Q: What chemical problem does this site on the ANTAR domain-containing protein from Nocardioides pose for a nanobody?

A: Its helices and loops mix greasy side chains with charged ones and exposed backbone. A binder has to cover the nonpolar surface without stripping water from polar groups and leaving them unpaired. Every structure and binding effect discussed here is computed, not measured.

Q: The target sequence is: MIDAQRPDQAAESDATPLAIAAMEIEHLQRGMQARTVIGQAQGILMERLGMSAAQAIDYLRRVSSHSNRKLVDIARHIAETRELPTAE

The starting nanobody is: QVQLQESGGGLVQPGGSLRLSCAASGSDGVIVAMGWYRQAPGKQREQVATINLKGITDYADSVKGRFTISRDNAKNTVYLQMNSLKPEDTAVYYCNAVTLELDLVLSNSWGQGTQVTVSS

Numbering runs sequentially along each chain, not by an antibody scheme, and the reference is the best design so far. In the binder's CDR3, the Glu101 backbone hydrogen-bonds to target Tyr59. Does Glu101→Pro improve predicted affinity?

A: No, predicted affinity drops. The bond survives, and binder Leu102 and Leu106 even add contacts with target Val63 and Leu84, respectively, so the contacts don't explain the loss.

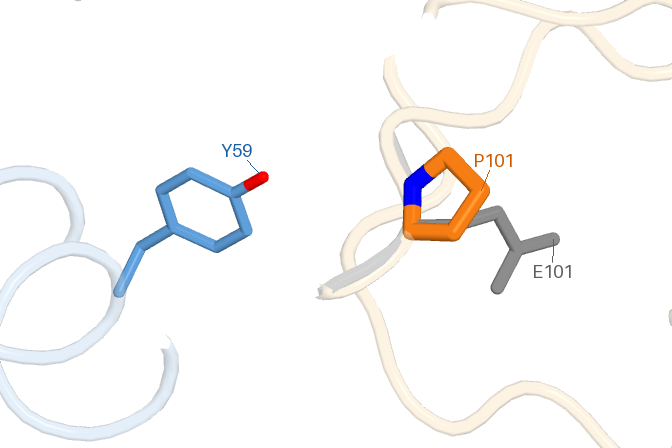
Glu101→Pro beside target Tyr59, with the old side chain gray, the new one orange and target residues blue. These views use one predicted model apiece and draw its polar contacts as dashes; some don't hold up in repeat predictions, and the text doesn't count them.

Q: Binder Leu102 rests against target Tyr59, Arg62 and His66. Does the Leu102→Ser design lose affinity?

A: Yes, the predicted loss is large, and no reliable binding pose emerges. Serine is probably too small and polar to cover those rings and the arginine's hydrocarbon stem.

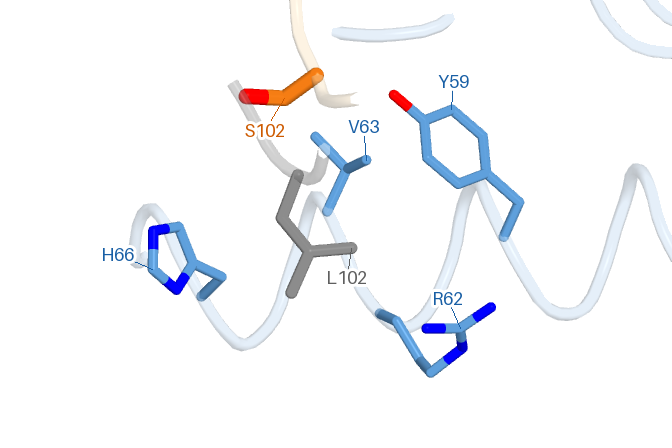
Leu102→Ser, laid onto the earlier pose, with target Tyr59, Arg62, Val63 and His66.

Q: Glu101→Arg/Leu102→Phe changes both of those partners of target Tyr59. Where does it stand against the reference?

A: About level in predicted binding, so it isn't kept. Both positions retain their contacts. Binder Leu104 gains a backbone hydrogen bond to target Tyr59, while binder Asp28 loses one to target Arg62, perhaps an even trade.

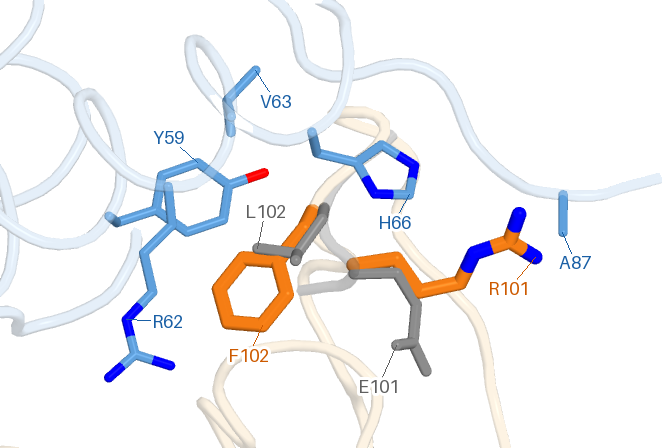
Glu101→Arg/Leu102→Phe with target Tyr59, Arg62 and His66.

Q: Further along CDR3, Leu106 lies against target Pro85 and Thr86. Is Leu106→Lys enhancing, neutral or detrimental?

A: Enhancing, by prediction, and this design becomes the reference. Lysine only grazes target Leu49, Pro85 and Thr86, so packing doesn't account for the gain. A charged side chain may simply suit a partly exposed position.

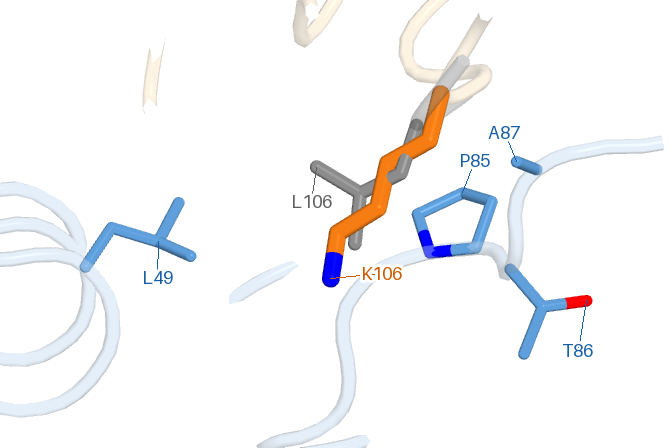
Leu106→Lys with target Leu49, Pro85, Thr86 and Ala87.

Q: Binder Leu104 now touches target Tyr59, Val63 and Pro85, and binder Leu102 keeps its partners. If I order Leu102→Phe/Leu104→Pro, should I expect better or worse binding?

A: Far worse, with no dependable pose predicted. Phenylalanine is tolerated in the earlier pair, which casts suspicion on proline distorting the loop, but neither mutation is isolated.

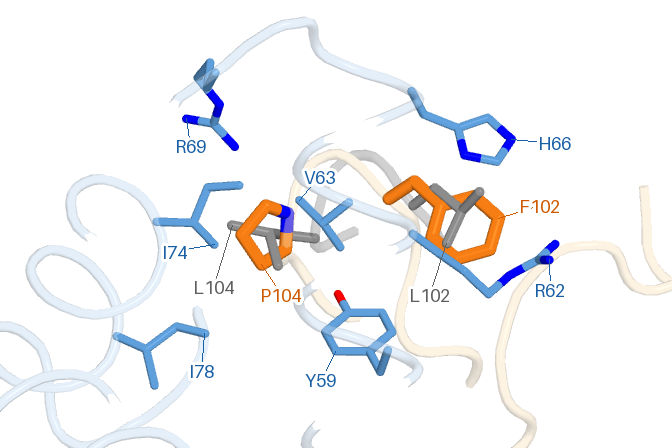
Leu102→Phe/Leu104→Pro with target Tyr59, Arg62, Val63, His66 and Ile78.

Q: In CDR2, Leu53 covers target Leu49, Gly50 and Met51. Does Leu53→Thr improve affinity?

A: No, modelled affinity falls. Threonine hydrogen-bonds to the backbone of target Leu49, and binder Leu100 reaches target Pro85, but these apparently don't repay the lost nonpolar packing.

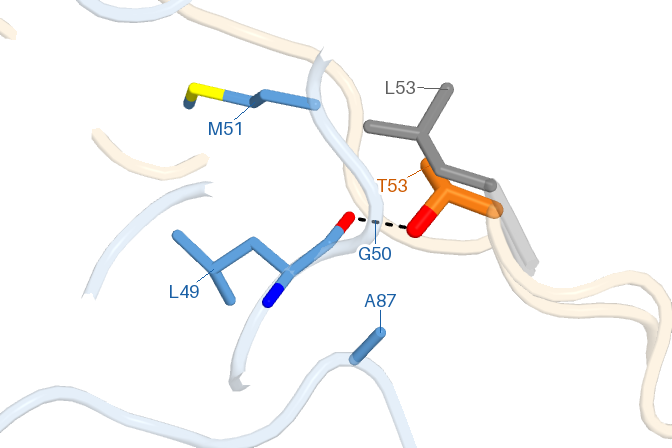
Leu53→Thr with target Leu49, Gly50 and Met51.

Q: Leu53→Tyr offers that same patch a ring. Does this design lose affinity?

A: Yes, a great deal in the prediction. Tyrosine keeps the packing and hydrogen-bonds to the backbone of target Gly50 and Met51, while binder Leu100 meets target Leu49. However, binder Lys54 loses its hold on target Glu47 and Gly50, suggesting that the ring displaces its neighbour.

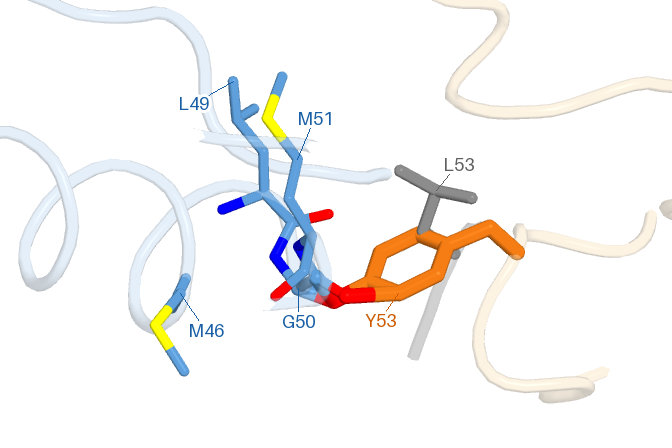
Leu53→Tyr with target Met46, Leu49, Gly50 and Met51.

Q: Gly29 in CDR1 just brushes target Arg62. Where does Gly29→Ser stand?

A: Behind the reference in computed binding. Serine makes the same faint contact, and binder Leu104 adds one with target Ile78. Neither explains the drop, though the loop may need glycine's flexibility.

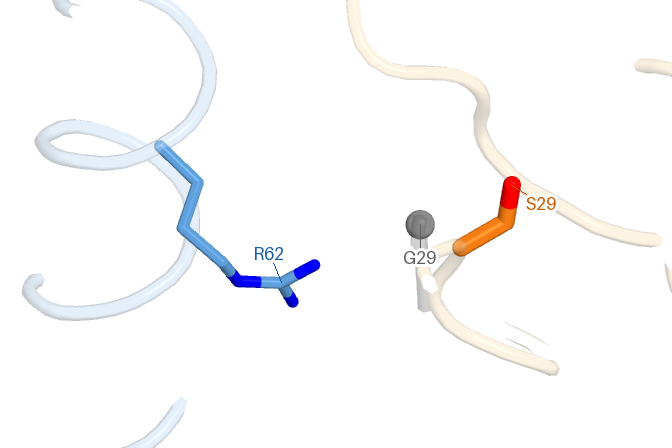
Gly29→Ser beside target Arg62.

Q: Leu53→Gly removes the side chain lying on target Leu49, Gly50 and Met51. How would you classify its effect?

A: Detrimental to predicted affinity. Binder Gly53 and Lys54 form backbone hydrogen bonds with target Gly50, and binder Val32 and Asn52 gain packing, but the bond to target Glu47 disappears. The rearrangement seems a poor substitute for leucine.

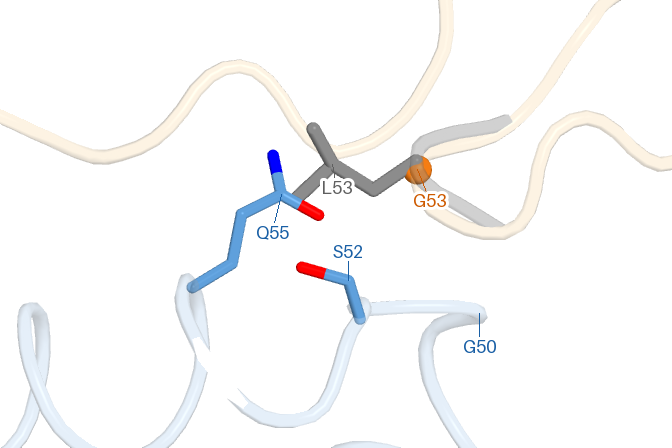
Leu53→Gly, with the old binder laid onto the new pose, near target Gly50, Ser52 and Gln55.

Q: Ala33 in CDR1 has no consistent target contact. Would Ala33→Asp bind better or worse?

A: Neither; predicted binding is about the same, and the reference stays. Aspartate also finds no lasting partner. New CDR3 contacts with target Ile78 and Pro85 may offset the loss of binder Lys54's bond to target Glu47.

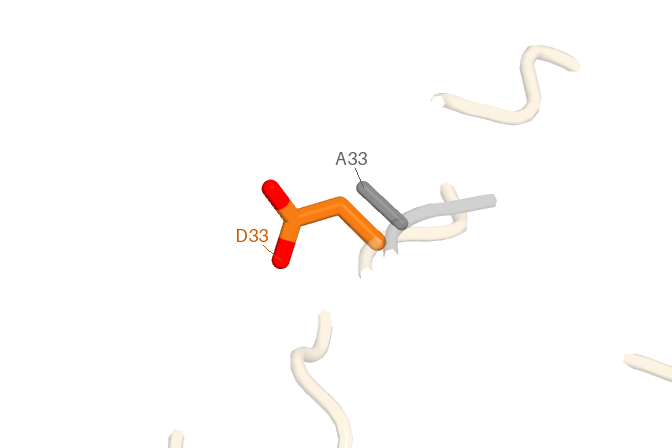
Ala33→Asp, with no target residue close enough to draw.

Q: Leu102→Glu puts an acid where leucine meets target Tyr59, Arg62 and His66. Does affinity improve?

A: No, computed affinity drops steeply, and the pose is too uncertain to read. Burying a carboxylate probably costs more than the nearby arginine can return.

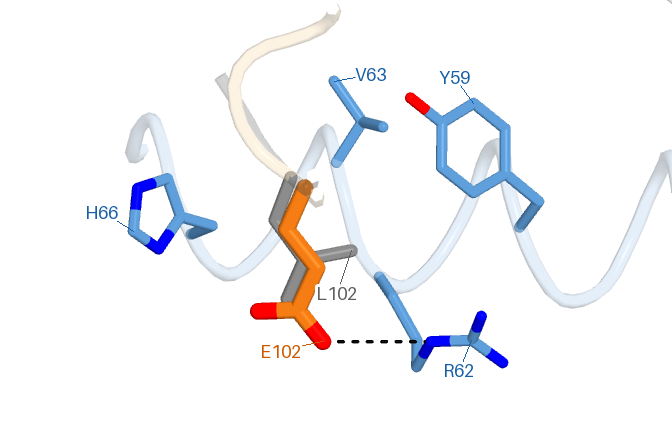
Leu102→Glu with target Tyr59, Arg62, Val63 and His66.

Q: Val32 in CDR1 touches target Leu49, while Asp103 in CDR3 has no regular partner. Does Val32→Ile/Asp103→Thr lose affinity?

A: No, it gains predicted affinity, and both mutations join the reference. Isoleucine stays on target Leu49, and threonine lightly meets target His66. Fuller packing or removal of an unpaired charge could help, but the credit can't be divided.

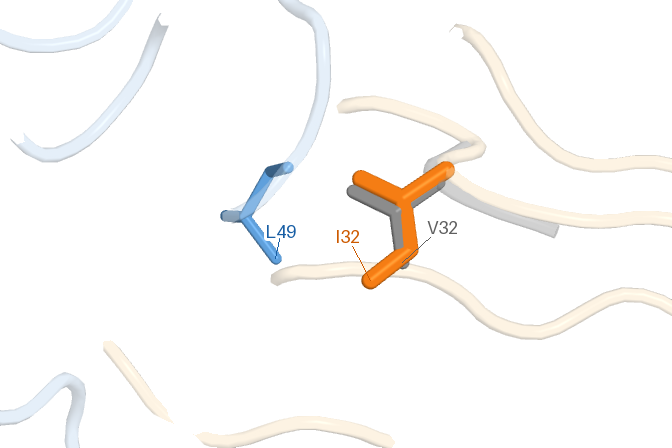
Val32→Ile beside target Leu49.

Q: Leu100 in CDR3 leans on target Tyr59. Where does Leu100→Trp stand?

A: Far behind the reference in predicted binding. Yet tryptophan contacts target Leu49, Tyr59, Leu84 and Pro85, and hydrogen-bonds to that tyrosine. The contacts give no reason for the loss; accommodating so much bulk may strain the loop.

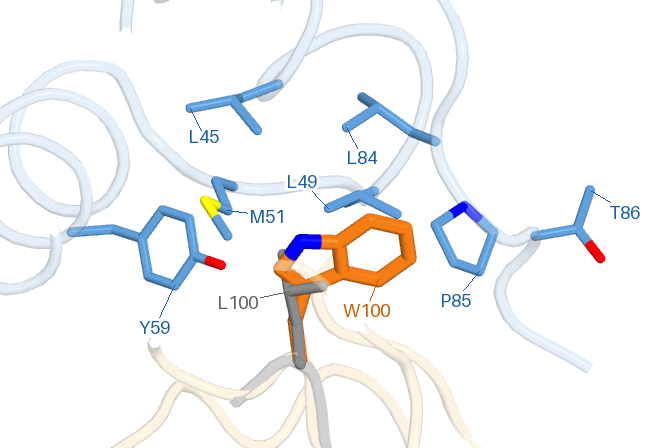
Leu100→Trp with target Leu49, Tyr59, Leu84 and Pro85.

Q: In this reference, binder Leu102 still sits on target Tyr59, Arg62 and His66. Is Leu102→Glu enhancing, neutral or detrimental here?

A: Strongly detrimental in the prediction. Glutamate forms a salt bridge with target Arg62 and, along with binder Thr103, contacts target His66, but it leaves target Tyr59. Pairing the charge apparently can't replace nonpolar cover.

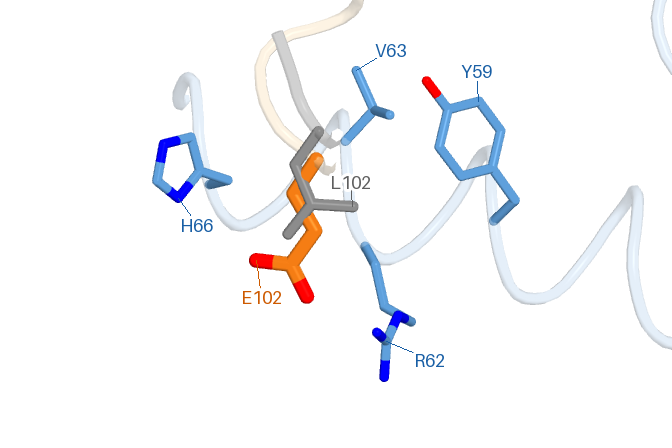
Leu102→Glu among target Tyr59, Arg62, Val63 and His66.

Q: Binder Leu53 likewise still covers target Leu49, Gly50 and Met51. Would Leu53→Tyr bind better or worse on this background?

A: Much worse, as modelled. The ring keeps those partners, but binder Lys54 again loses its bond to the backbone of target Glu47. That bond also goes with Ala33→Asp at no evident cost, so the ring's bulk may be the greater problem.

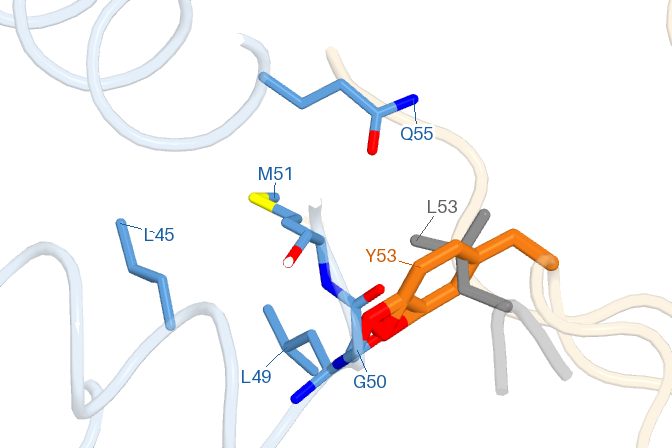
Leu53→Tyr with target Leu49, Gly50, Met51 and Gln55.

Q: Leu102→Asn presents target Tyr59, Arg62 and His66 with an uncharged side chain near leucine's size. Does it improve affinity?

A: No, predicted affinity falls sharply. Asparagine retains only target His66, although binder Leu104 gains a backbone hydrogen bond to target Tyr59. Together with serine and glutamate, this suggests the position needs a hydrophobic residue.

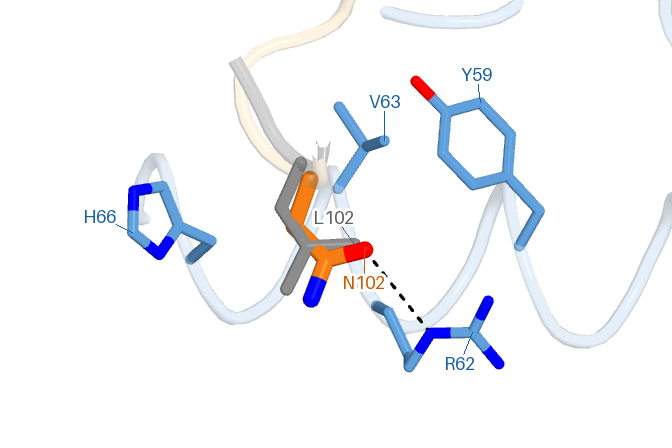
Leu102→Asn with target Tyr59, Arg62, Val63 and His66.

Q: Binder Gly29 skims target Arg62, and binder Lys54 touches target Gly50 while bonding to the target's Glu47 backbone. Does Gly29→Ala/Lys54→Arg lose affinity?

A: Yes, computed affinity is lost. Alanine has no stable contact, while arginine stays on target Gly50 and moves its bond to the backbone of target Met46. Either could be responsible, though the result fits a preference for glycine at binder position 29.

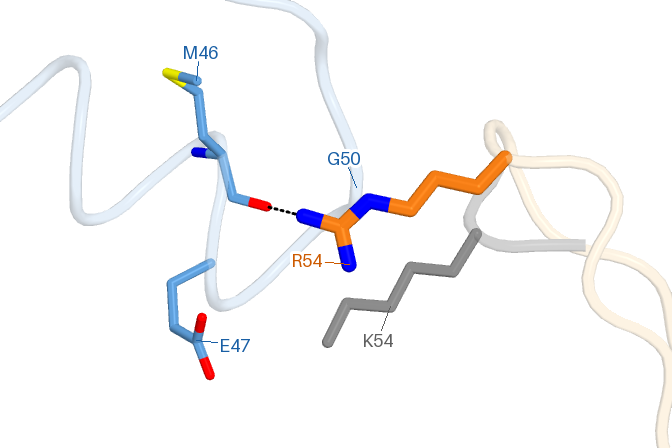
Lys54→Arg with target Met46, Glu47 and Gly50.

Q: Binder Leu104 now nestles against target Tyr59, Val63 and Ile78. Where does Leu104→Ile stand?

A: Ahead in predicted binding, making it the new reference. Isoleucine keeps target Val63 and Ile78 and exchanges Tyr59 for His77, while binder Lys106 settles against target Thr86. Branching nearer the backbone may fit this helical surface better.

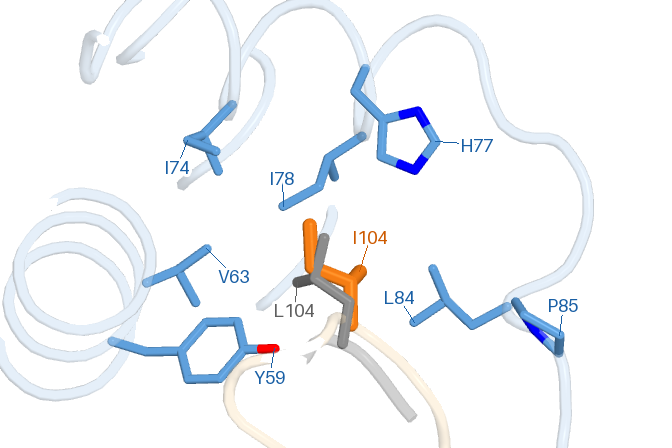
Leu104→Ile with target Tyr59, Val63, His77 and Ile78.

Q: With that isoleucine against target Val63, His77 and Ile78, how would you classify Ile104→Phe?

A: Detrimental to modelled affinity, so isoleucine stays. The ring reaches target Tyr59, Val63, Ile74, Ile78 and Pro85. However, binder Val105 leaves target Pro85 and Thr86, and binder Lys106 loses its backbone bond to that proline. The ring probably levers the adjoining stretch away.

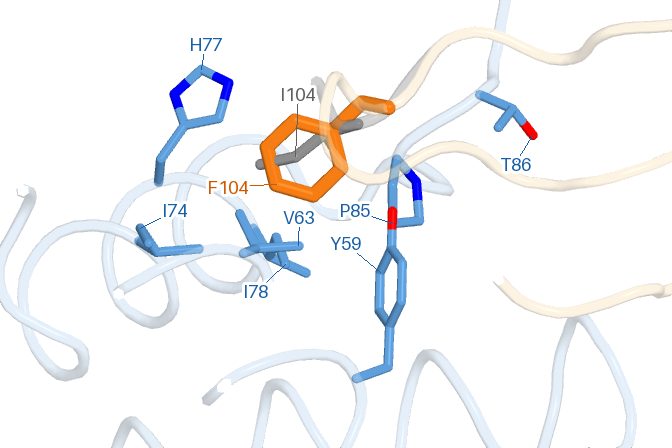
Ile104→Phe with target Tyr59, Val63, Ile74, Ile78 and Pro85.

Q: Which design is best overall?

A: The one carrying Val32→Ile/Asp103→Thr/Leu104→Ile/Leu106→Lys. It is predicted to bind far better than the start, with a confidently modelled interface.

Its sequence is: QVQLQESGGGLVQPGGSLRLSCAASGSDGVIIAMGWYRQAPGKQREQVATINLKGITDYADSVKGRFTISRDNAKNTVYLQMNSLKPEDTAVYYCNAVTLELTIVKSNSWGQGTQVTVSS

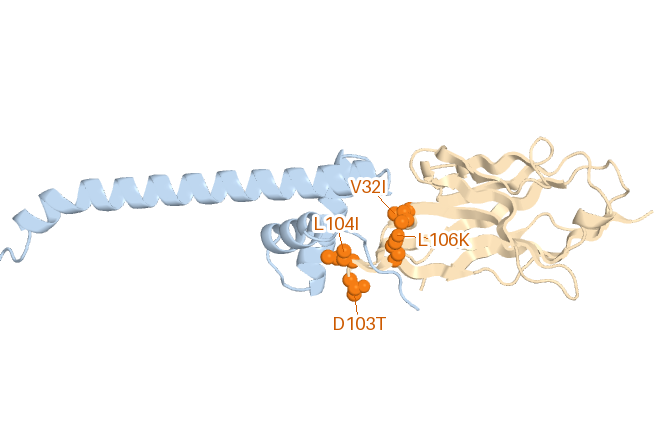
The whole final complex, with the target pale blue, the binder pale orange and side chains that differ from the start as orange spheres.

Q: What does this target want from a binder?

A: The predictions favor medium-sized hydrophobic side chains at the core: binder Leu102 on target Tyr59, Arg62 and His66; binder Leu100 on target Tyr59 and Leu84; and binder Ile104 on target Val63, His77 and Ile78. Binder Val30, Ile32 and Leu53 cover the patch around target Leu49, Gly50 and Met51.

Around that core, they favor hydrogen bonds involving backbone, from binder Asp28, Lys54 and Glu101 to target Arg62, Glu47 and Tyr59, respectively. Binder Val105 and Lys106 lie along the target loop from Leu84 to Ala87, the lysine pairing backbone to backbone. Glycine appears preferable at binder position 29, and the binder's Ile32 and Thr103 are supported only as a pair.

In the binder, they disfavor polar residues at 102, shrinking 53, large rings at 53, 100 or 104, and proline at 101 and possibly 104. Extra contacts or a salt bridge don't by themselves improve predicted binding; a side chain's fit and its effect on its neighbours seem to matter more.